The target is S-adenosylhomocysteine hydrolase from Gammaproteobacteria.

Target sequence: MKTTYENSLKYKILNRIKNIPGNVVLHSDFENLGSYRQISRVLNIFLKEGRLAKISFGIYAKAELSEYIGETVLKTSFSIVAKEALNRLSVEWDLTAAQKNYNEGKTTQIPVHPSVRLKSRCRREFSFGNLSLRYENNIYAR

Starting minibinder sequence: MSKKTKKFIKKILEKGSEDFIAGEPSKKFLEGLTPEQQKIARDILQKASSKKELRKLAKKLLNK

Every structure and binding effect described here is computed rather than measured.

## Mutant 1: Glu24Lys and Glu53Gly

Relative to the starting design, Glu24Lys with Glu53Gly is disfavored by the calculation. The binder's Glu24, in a loop, hydrogen-bonds to target Ser77, while its Glu53, on helix 3, does the same with target Asn130. Lys24 lies against target Ile110 instead, and Gly53 has no side chain to offer. The binder also shifts and sheds other contacts, so the cost cannot be assigned to either swap. The starting design remains the current lead.

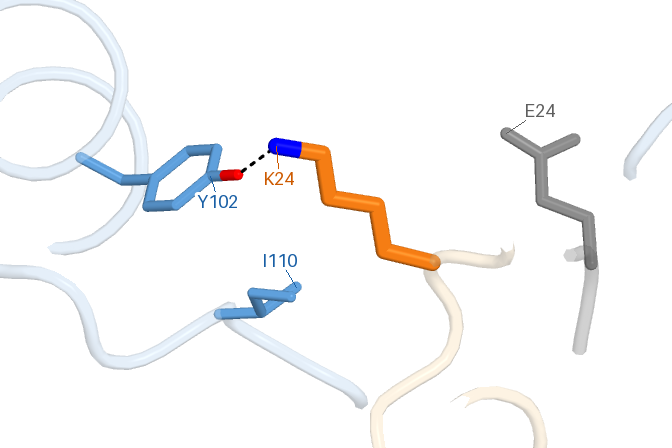
Glu24Lys near target Tyr102 and Ile110, with the old binder overlaid on the new pose; old side chains are gray, new ones orange and target residues blue. Each close-up shows one of several predicted models, with close polar atoms joined by dashes; the discussion ignores those that don't recur across predictions.

## Mutant 2: Ala48Val and Leu57Lys

Ala48Val plus Leu57Lys is predicted to be advantageous. Neither original residue has a steady hold on the target. Val48, in a binder loop, only grazes target Leu131, but Lys57 on helix 3 forms a salt bridge with target Glu71, which binder Lys60 gives up. Position 57 may be a better place from which to reach that carboxylate, although the swaps are not tested separately. Both carry forward into the current lead.

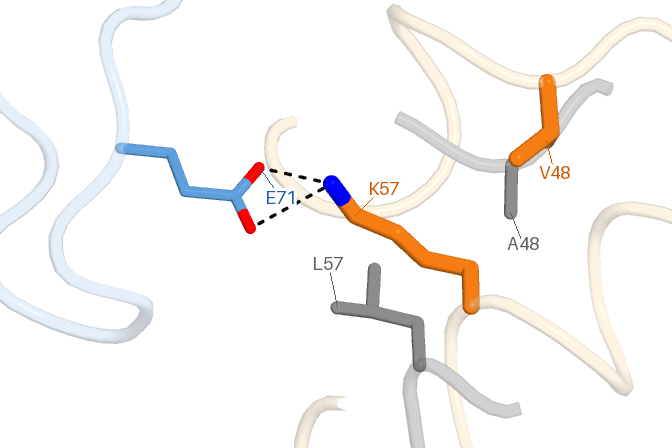
Leu57Lys and Ala48Val, shown with target Glu71.

## Mutant 3: Glu36Ala and Gln46Glu

Two helix 2 swaps, Glu36Ala and Gln46Glu, are predicted to be severely damaging. In the current lead, Glu36 rests on target Tyr68, and Gln46 nestles among target Val73, Leu74 and Phe128 while hydrogen-bonding to the Leu74 backbone. The mutant cannot be placed reliably on the target. Plausibly, alanine leaves the tyrosine uncovered, and glutamate brings a charge into a greasy spot while removing a hydrogen-bond donor.

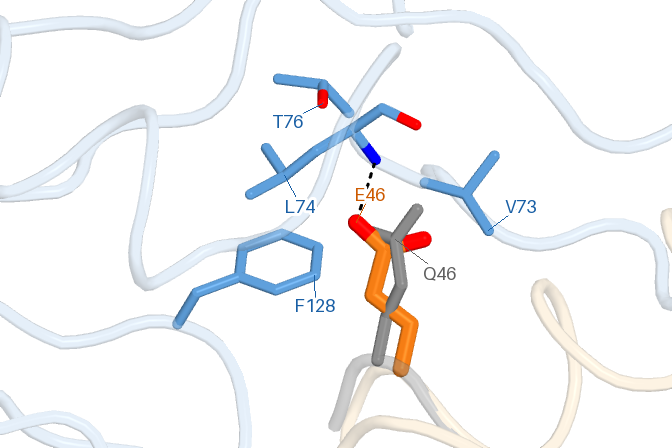
Gln46Glu with target Val73, Leu74, Thr76 and Phe128.

## Mutant 4: Ile21Glu and Lys47Tyr

Combining Ile21Glu with Lys47Tyr is predicted to be harmful. The binder's loop residue Lys47 pairs with target Glu71 and leans on Phe128 and Gly129. Tyrosine spreads over target Ile69, Glu71, Thr72 and Phe128, but cannot make the salt bridge. Binder Glu21 still meets target Ile110, though a carboxylate is probably a poorer partner there than isoleucine. Binder Glu53 also slips off target Asn130.

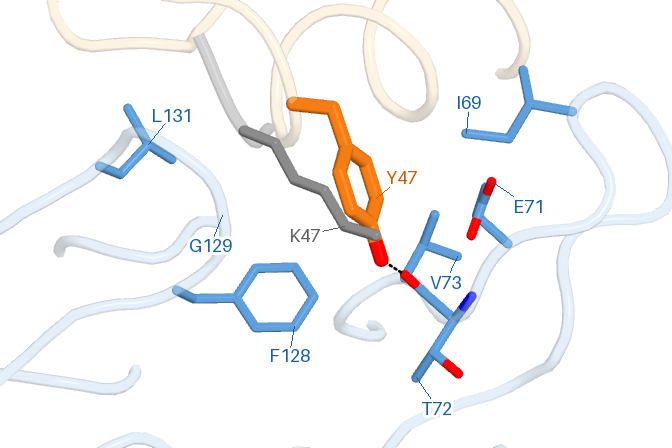
Lys47Tyr among target residues including Ile69, Glu71, Thr72 and Phe128.

## Mutant 5: Lys47Ile and Leu61Val

Lys47Ile together with Leu61Val is disfavored by the calculation. Binder Ile47 settles against target Ile69 and Val73, abandoning the salt bridge to Glu71 and the hydrogen bonds to the Thr72 and Asn130 backbones. On helix 3, Val61 keeps leucine's contact with target Ile69. That makes position 47 the likelier culprit, with hydrophobic packing apparently failing to repay the lost polar bonds.

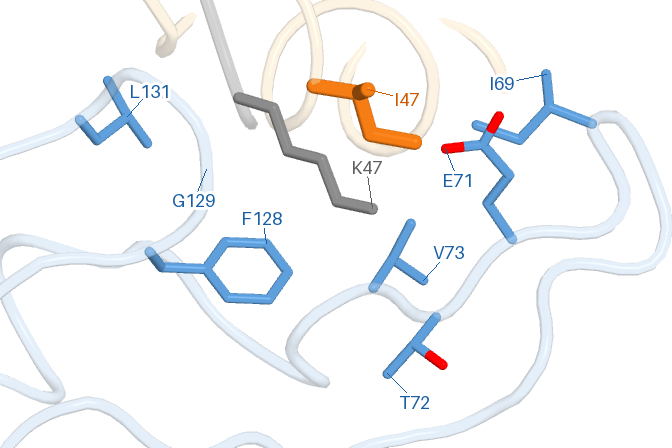
Lys47Ile with target neighbors including Ile69, Glu71, Thr72 and Val73.

## Mutant 6: Gln46Asn and Glu53Ser

The calculation strongly disfavors Gln46Asn paired with Glu53Ser. No trustworthy binding arrangement emerges, so only the old contacts offer clues. Asparagine keeps the amide of binder Gln46 but is one methylene shorter, and may fall short of the target's Leu74 backbone. Serine could likewise be too small to reach target Asn130 as Glu53 does.

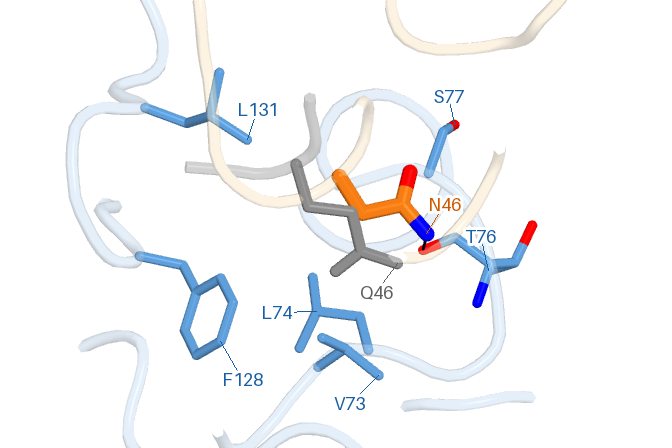
Gln46Asn beside target residues including Val73, Leu74 and Phe128.

## Mutant 7: Ile21Leu and Gly23Leu

The loop swaps Ile21Leu and Gly23Leu are predicted to be damaging. Binder Gly23 only skims target Leu131, whereas Leu23 finds target Gln99, Tyr102 and Pro111. However, the binder moves: its residue 21 leaves target Ile110, and its Ala22 loses a backbone hydrogen bond with target Val112. The new patch seems to come at the expense of the loop's existing fit.

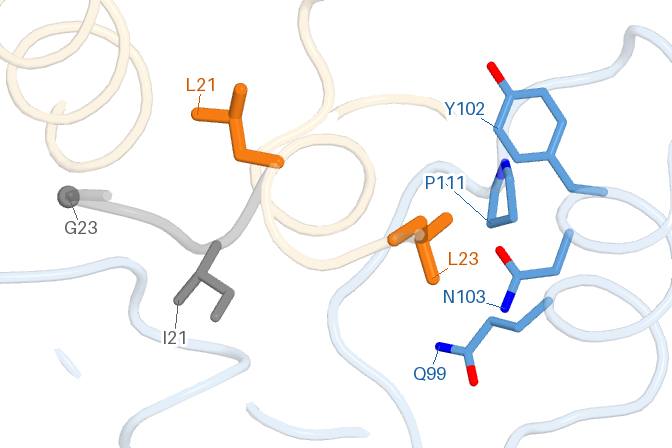
Gly23Leu and Ile21Leu with target Gln99, Tyr102, Asn103 and Pro111, the old binder overlaid on the new pose.

## Mutant 8: Asp43Thr and Lys57Arg

Asp43Thr with Lys57Arg is predicted to be very harmful. In the current lead, Asp43 on helix 2 hydrogen-bonds to target Ser66 and fits against Ile69 and Val73, while binder Lys57 pairs with target Glu71. The mutant's placement is too uncertain to read contacts from. Since arginine keeps the positive charge, I suspect the threonine, which is branched and less comfortable in a helix.

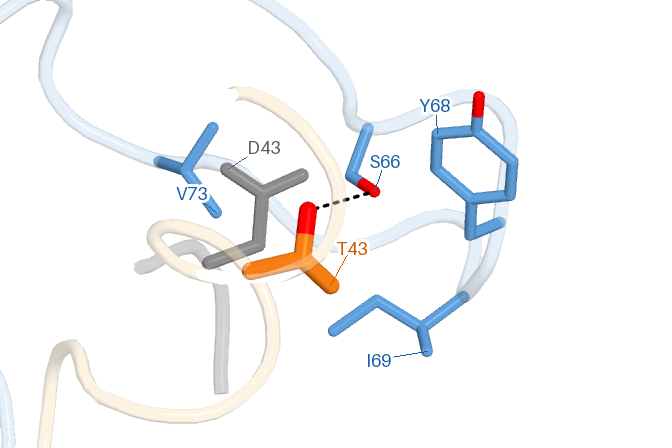
Asp43Thr with target Ser66, Tyr68, Ile69 and Val73.

## Mutant 9: Ser26Ala and Glu53Ser

Ser26Ala plus Glu53Ser is heavily disfavored by the calculation. The binder's loop residue Ser26 brushes target Ile110 and its Glu53 rests on target Asn130, but neither replacement holds a contact. The binder shifts, and its Ile21 also comes off target Ile110. Replacing Glu53 has again accompanied a setback, which suggests that its reach or charge matters, though it has never been changed alone.

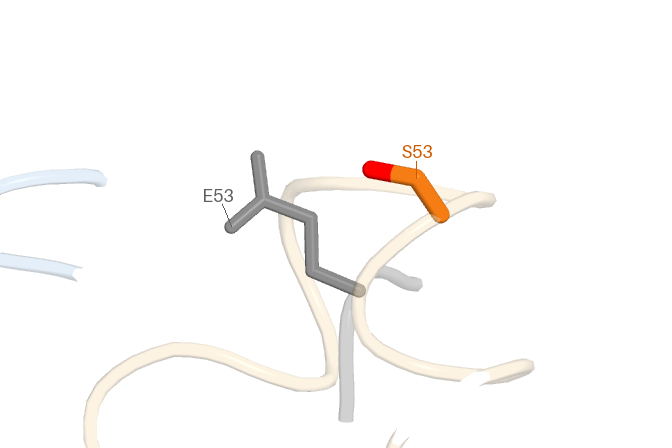
Glu53Ser, with the old binder overlaid on the new pose and no target residue near enough to draw.

## Mutant 10: Ser17Val and Asp19Asn

Together, the loop swaps Ser17Val and Asp19Asn are predicted to be helpful. Binder residue 17 has no steady target contact in either form, and residue 19 merely brushes target Ile110 in both. Elsewhere, binder Lys47 moves its packing from target Phe128 and Gly129 to Glu71. These contacts do not really explain the gain. The mutant becomes the current lead.

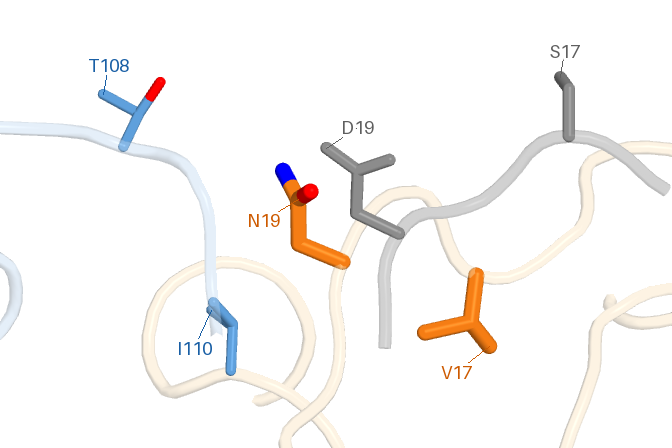
Asp19Asn and Ser17Val with target Thr108 and Ile110.

## Mutant 11: Gln46Glu and Glu53Ala

On this new background, Gln46Glu with Glu53Ala is predicted to be highly damaging. The swaps remove the amide that bonds to the target's Leu74 backbone and the carboxylate that bonds to its Asn130, and no dependable complex results. Every Gln46 replacement so far has ended this way whatever its partner swap, which points to a need for both glutamine's length and its neutral amide.

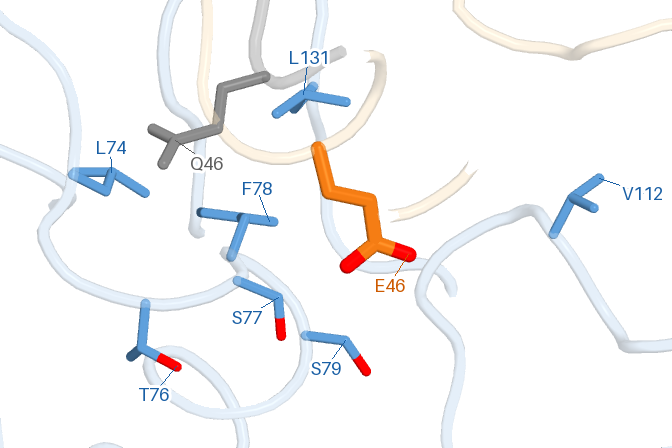
Gln46Glu with target residues including Leu74, Thr76, Ser77 and Leu131.

## Mutant 12: Asn19His and Asp43Asn

The calculation disfavors Asn19His combined with Asp43Asn. Binder His19 loses the faint contact with target Ile110. Binder Asn43 keeps the hydrogen bond to target Ser66 and the contact with Val73, but no longer sits snugly against Ser66 and Ile69. Preserving the hydrogen bond may therefore be insufficient, though the histidine could share the blame.

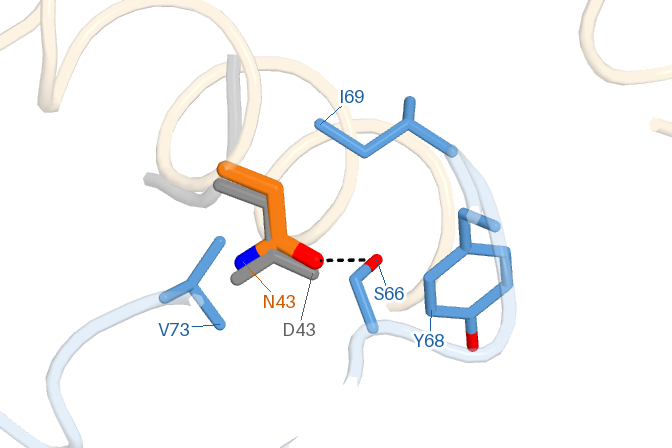
Asp43Asn next to target Ser66, Tyr68, Ile69 and Val73.

## Mutant 13: Ala22Gln and Asp43Asn

When Ala22Gln accompanies Asp43Asn, the pair is predicted to be very harmful. Binder Ala22 only grazes the target, while Gln22 hydrogen-bonds to target Ser79, Gln99 and the Val112 backbone and lies against His113 and Pro114. Yet binder Asn43 again loses target Ile69, binder Thr5 leaves target Tyr68, and binder Glu53 loses its bond to target Asn130. The new polar bonds may barely repay the cost of shedding water, but the contacts leave the size of the drop unexplained.

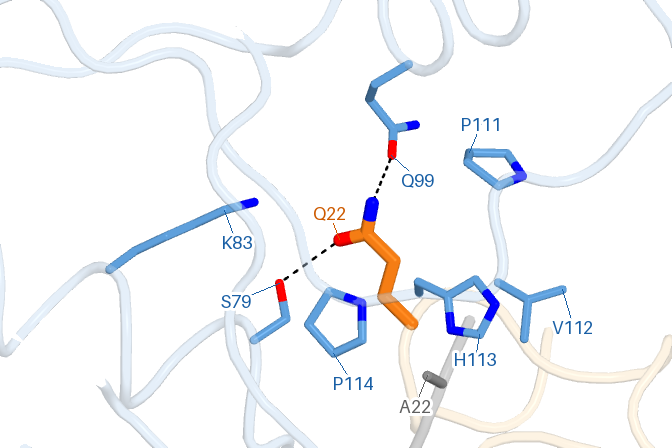
Ala22Gln among target residues including Ser79, Gln99, Val112, His113 and Pro114.

## Mutant 14: Phe20Gln and Ala22Ile

Phe20Gln with Ala22Ile is predicted to be tolerated, with essentially no change. In the binder loop, Gln20 gains a contact with target Ile110, and Ile22 presses against target Val112 and His113, bonding backbone to backbone with Val112. Possibly offsetting this, binder Asp43 comes close to the like-charged target Glu64, and binder Thr5 and Glu53 lose their links to target Tyr68 and Asn130. The current lead stands.

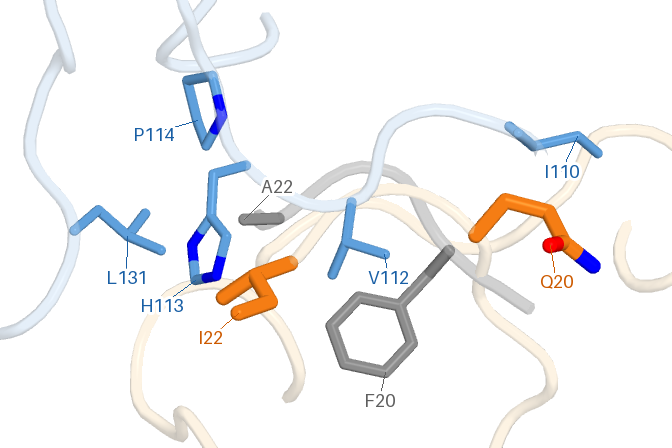
Ala22Ile and Phe20Gln with target Ile110, Val112, His113, Pro114 and Leu131.

## Mutant 15: Asp43Glu and Ile44Val

Asp43Glu and Ile44Val, neighbors on helix 2, are sharply disfavored by the calculation. Binder Glu43 still hydrogen-bonds to target Ser66, but loses the close fit against Ser66 and Ile69 and carries its charge near target Glu64. Binder residue 44 only skims target Ile69 either way. Poorer packing plus repulsion is a reasonable reading, and the binder's Thr5 and Glu53 contacts disappear too.

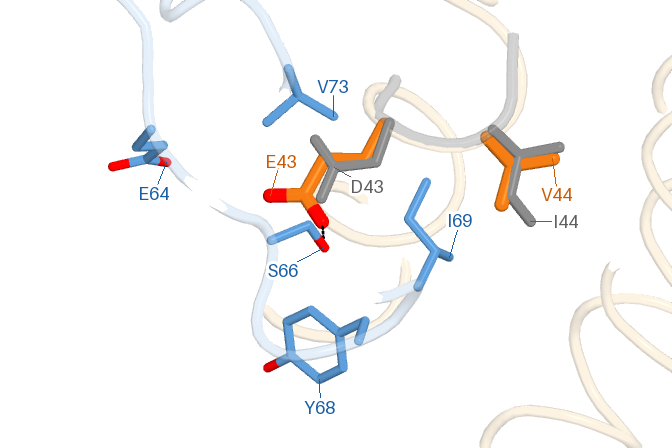
Asp43Glu and Ile44Val with target Glu64, Ser66, Tyr68, Ile69 and Val73.

## Mutant 16: Glu18Lys and Leu45Met

Glu18Lys plus Leu45Met is predicted to be highly advantageous. Neither binder position, 18 in the loop or 45 on helix 2, holds a target contact before or after. What changes is that binder Phe20 and Ala22 now settle onto target Val112. The swaps may reposition the loop from within the binder, but that is an inference, and neither can be credited alone. Both join the current lead.

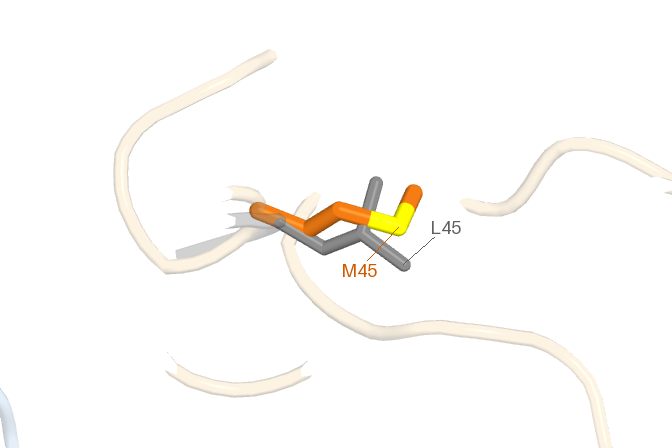
Leu45Met, with no target residue near enough to draw.

## Mutant 17: Lys47Ser and Ser49Glu

Lys47Ser with Ser49Glu is predicted to be harmless, coming out about level with the current lead. Binder Ser47 lets go of target Gly129 but keeps the Phe128 contact and the backbone hydrogen bond with Asn130. In the same loop, residue 49 trades target Asn130 for Leu131 and a salt bridge with Arg134. Lysine thus seems dispensable at 47 here, though the new bridge may be compensating. Neither swap is kept.

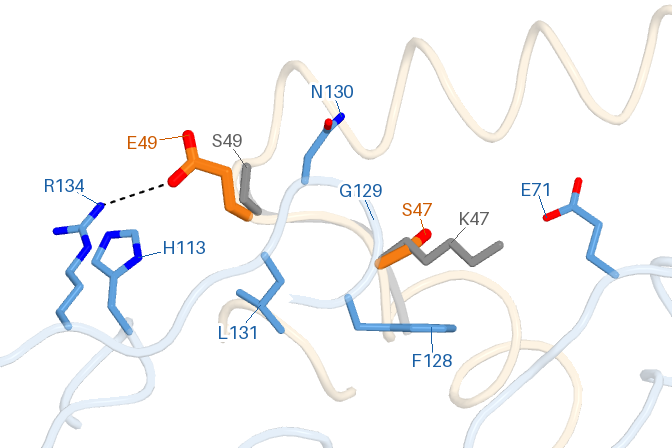
Lys47Ser and Ser49Glu with target residues including Phe128, Asn130, Leu131 and Arg134.

## What this target wants

The best design is mutant 16, strongly favored by the calculation over the start and with a confidently predicted interface. It carries Ser17Val, Glu18Lys, Asp19Asn, Leu45Met, Ala48Val and Leu57Lys.

Final sequence: MSKKTKKFIKKILEKGVKNFIAGEPSKKFLEGLTPEQQKIARDIMQKVSSKKELRKKAKKLLNK

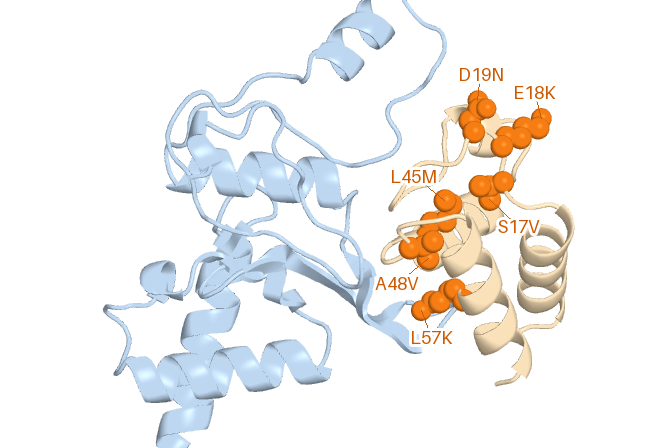
The final complex, with the target pale blue, the binder pale orange and side chains that differ from the start as orange spheres.

Because the swaps come in pairs, lessons about single positions are inferences. Most clearly, the predictions favor two closely fitted polar residues on binder helix 2: Asp43 against target Ser66, Ile69 and Val73, and Gln46 reaching the target's Leu74 backbone beside Val73 and Phe128. Binder Glu36, Lys39 and Ile40 cover target Tyr68, with Lys39 also pairing with target Glu64.

On helix 3, the predictions favor Glu53 facing target Asn130 and Lys57 facing target Glu71. They also favor hydrophobic binder residues at 20 to 22, lying along target Ile110, Val112 and His113. Binder position 47 suits lysine, or serine alongside Glu49.

The binder changes to avoid are even conservative swaps at 43 and 46, small residues at 53, tyrosine or isoleucine at 47, and bulk at 23 that may displace the loop. Extra contacts alone do not ensure better predicted binding, and the favored mutants all leave the central contacts intact while changing residues at or beyond the edge of the interface.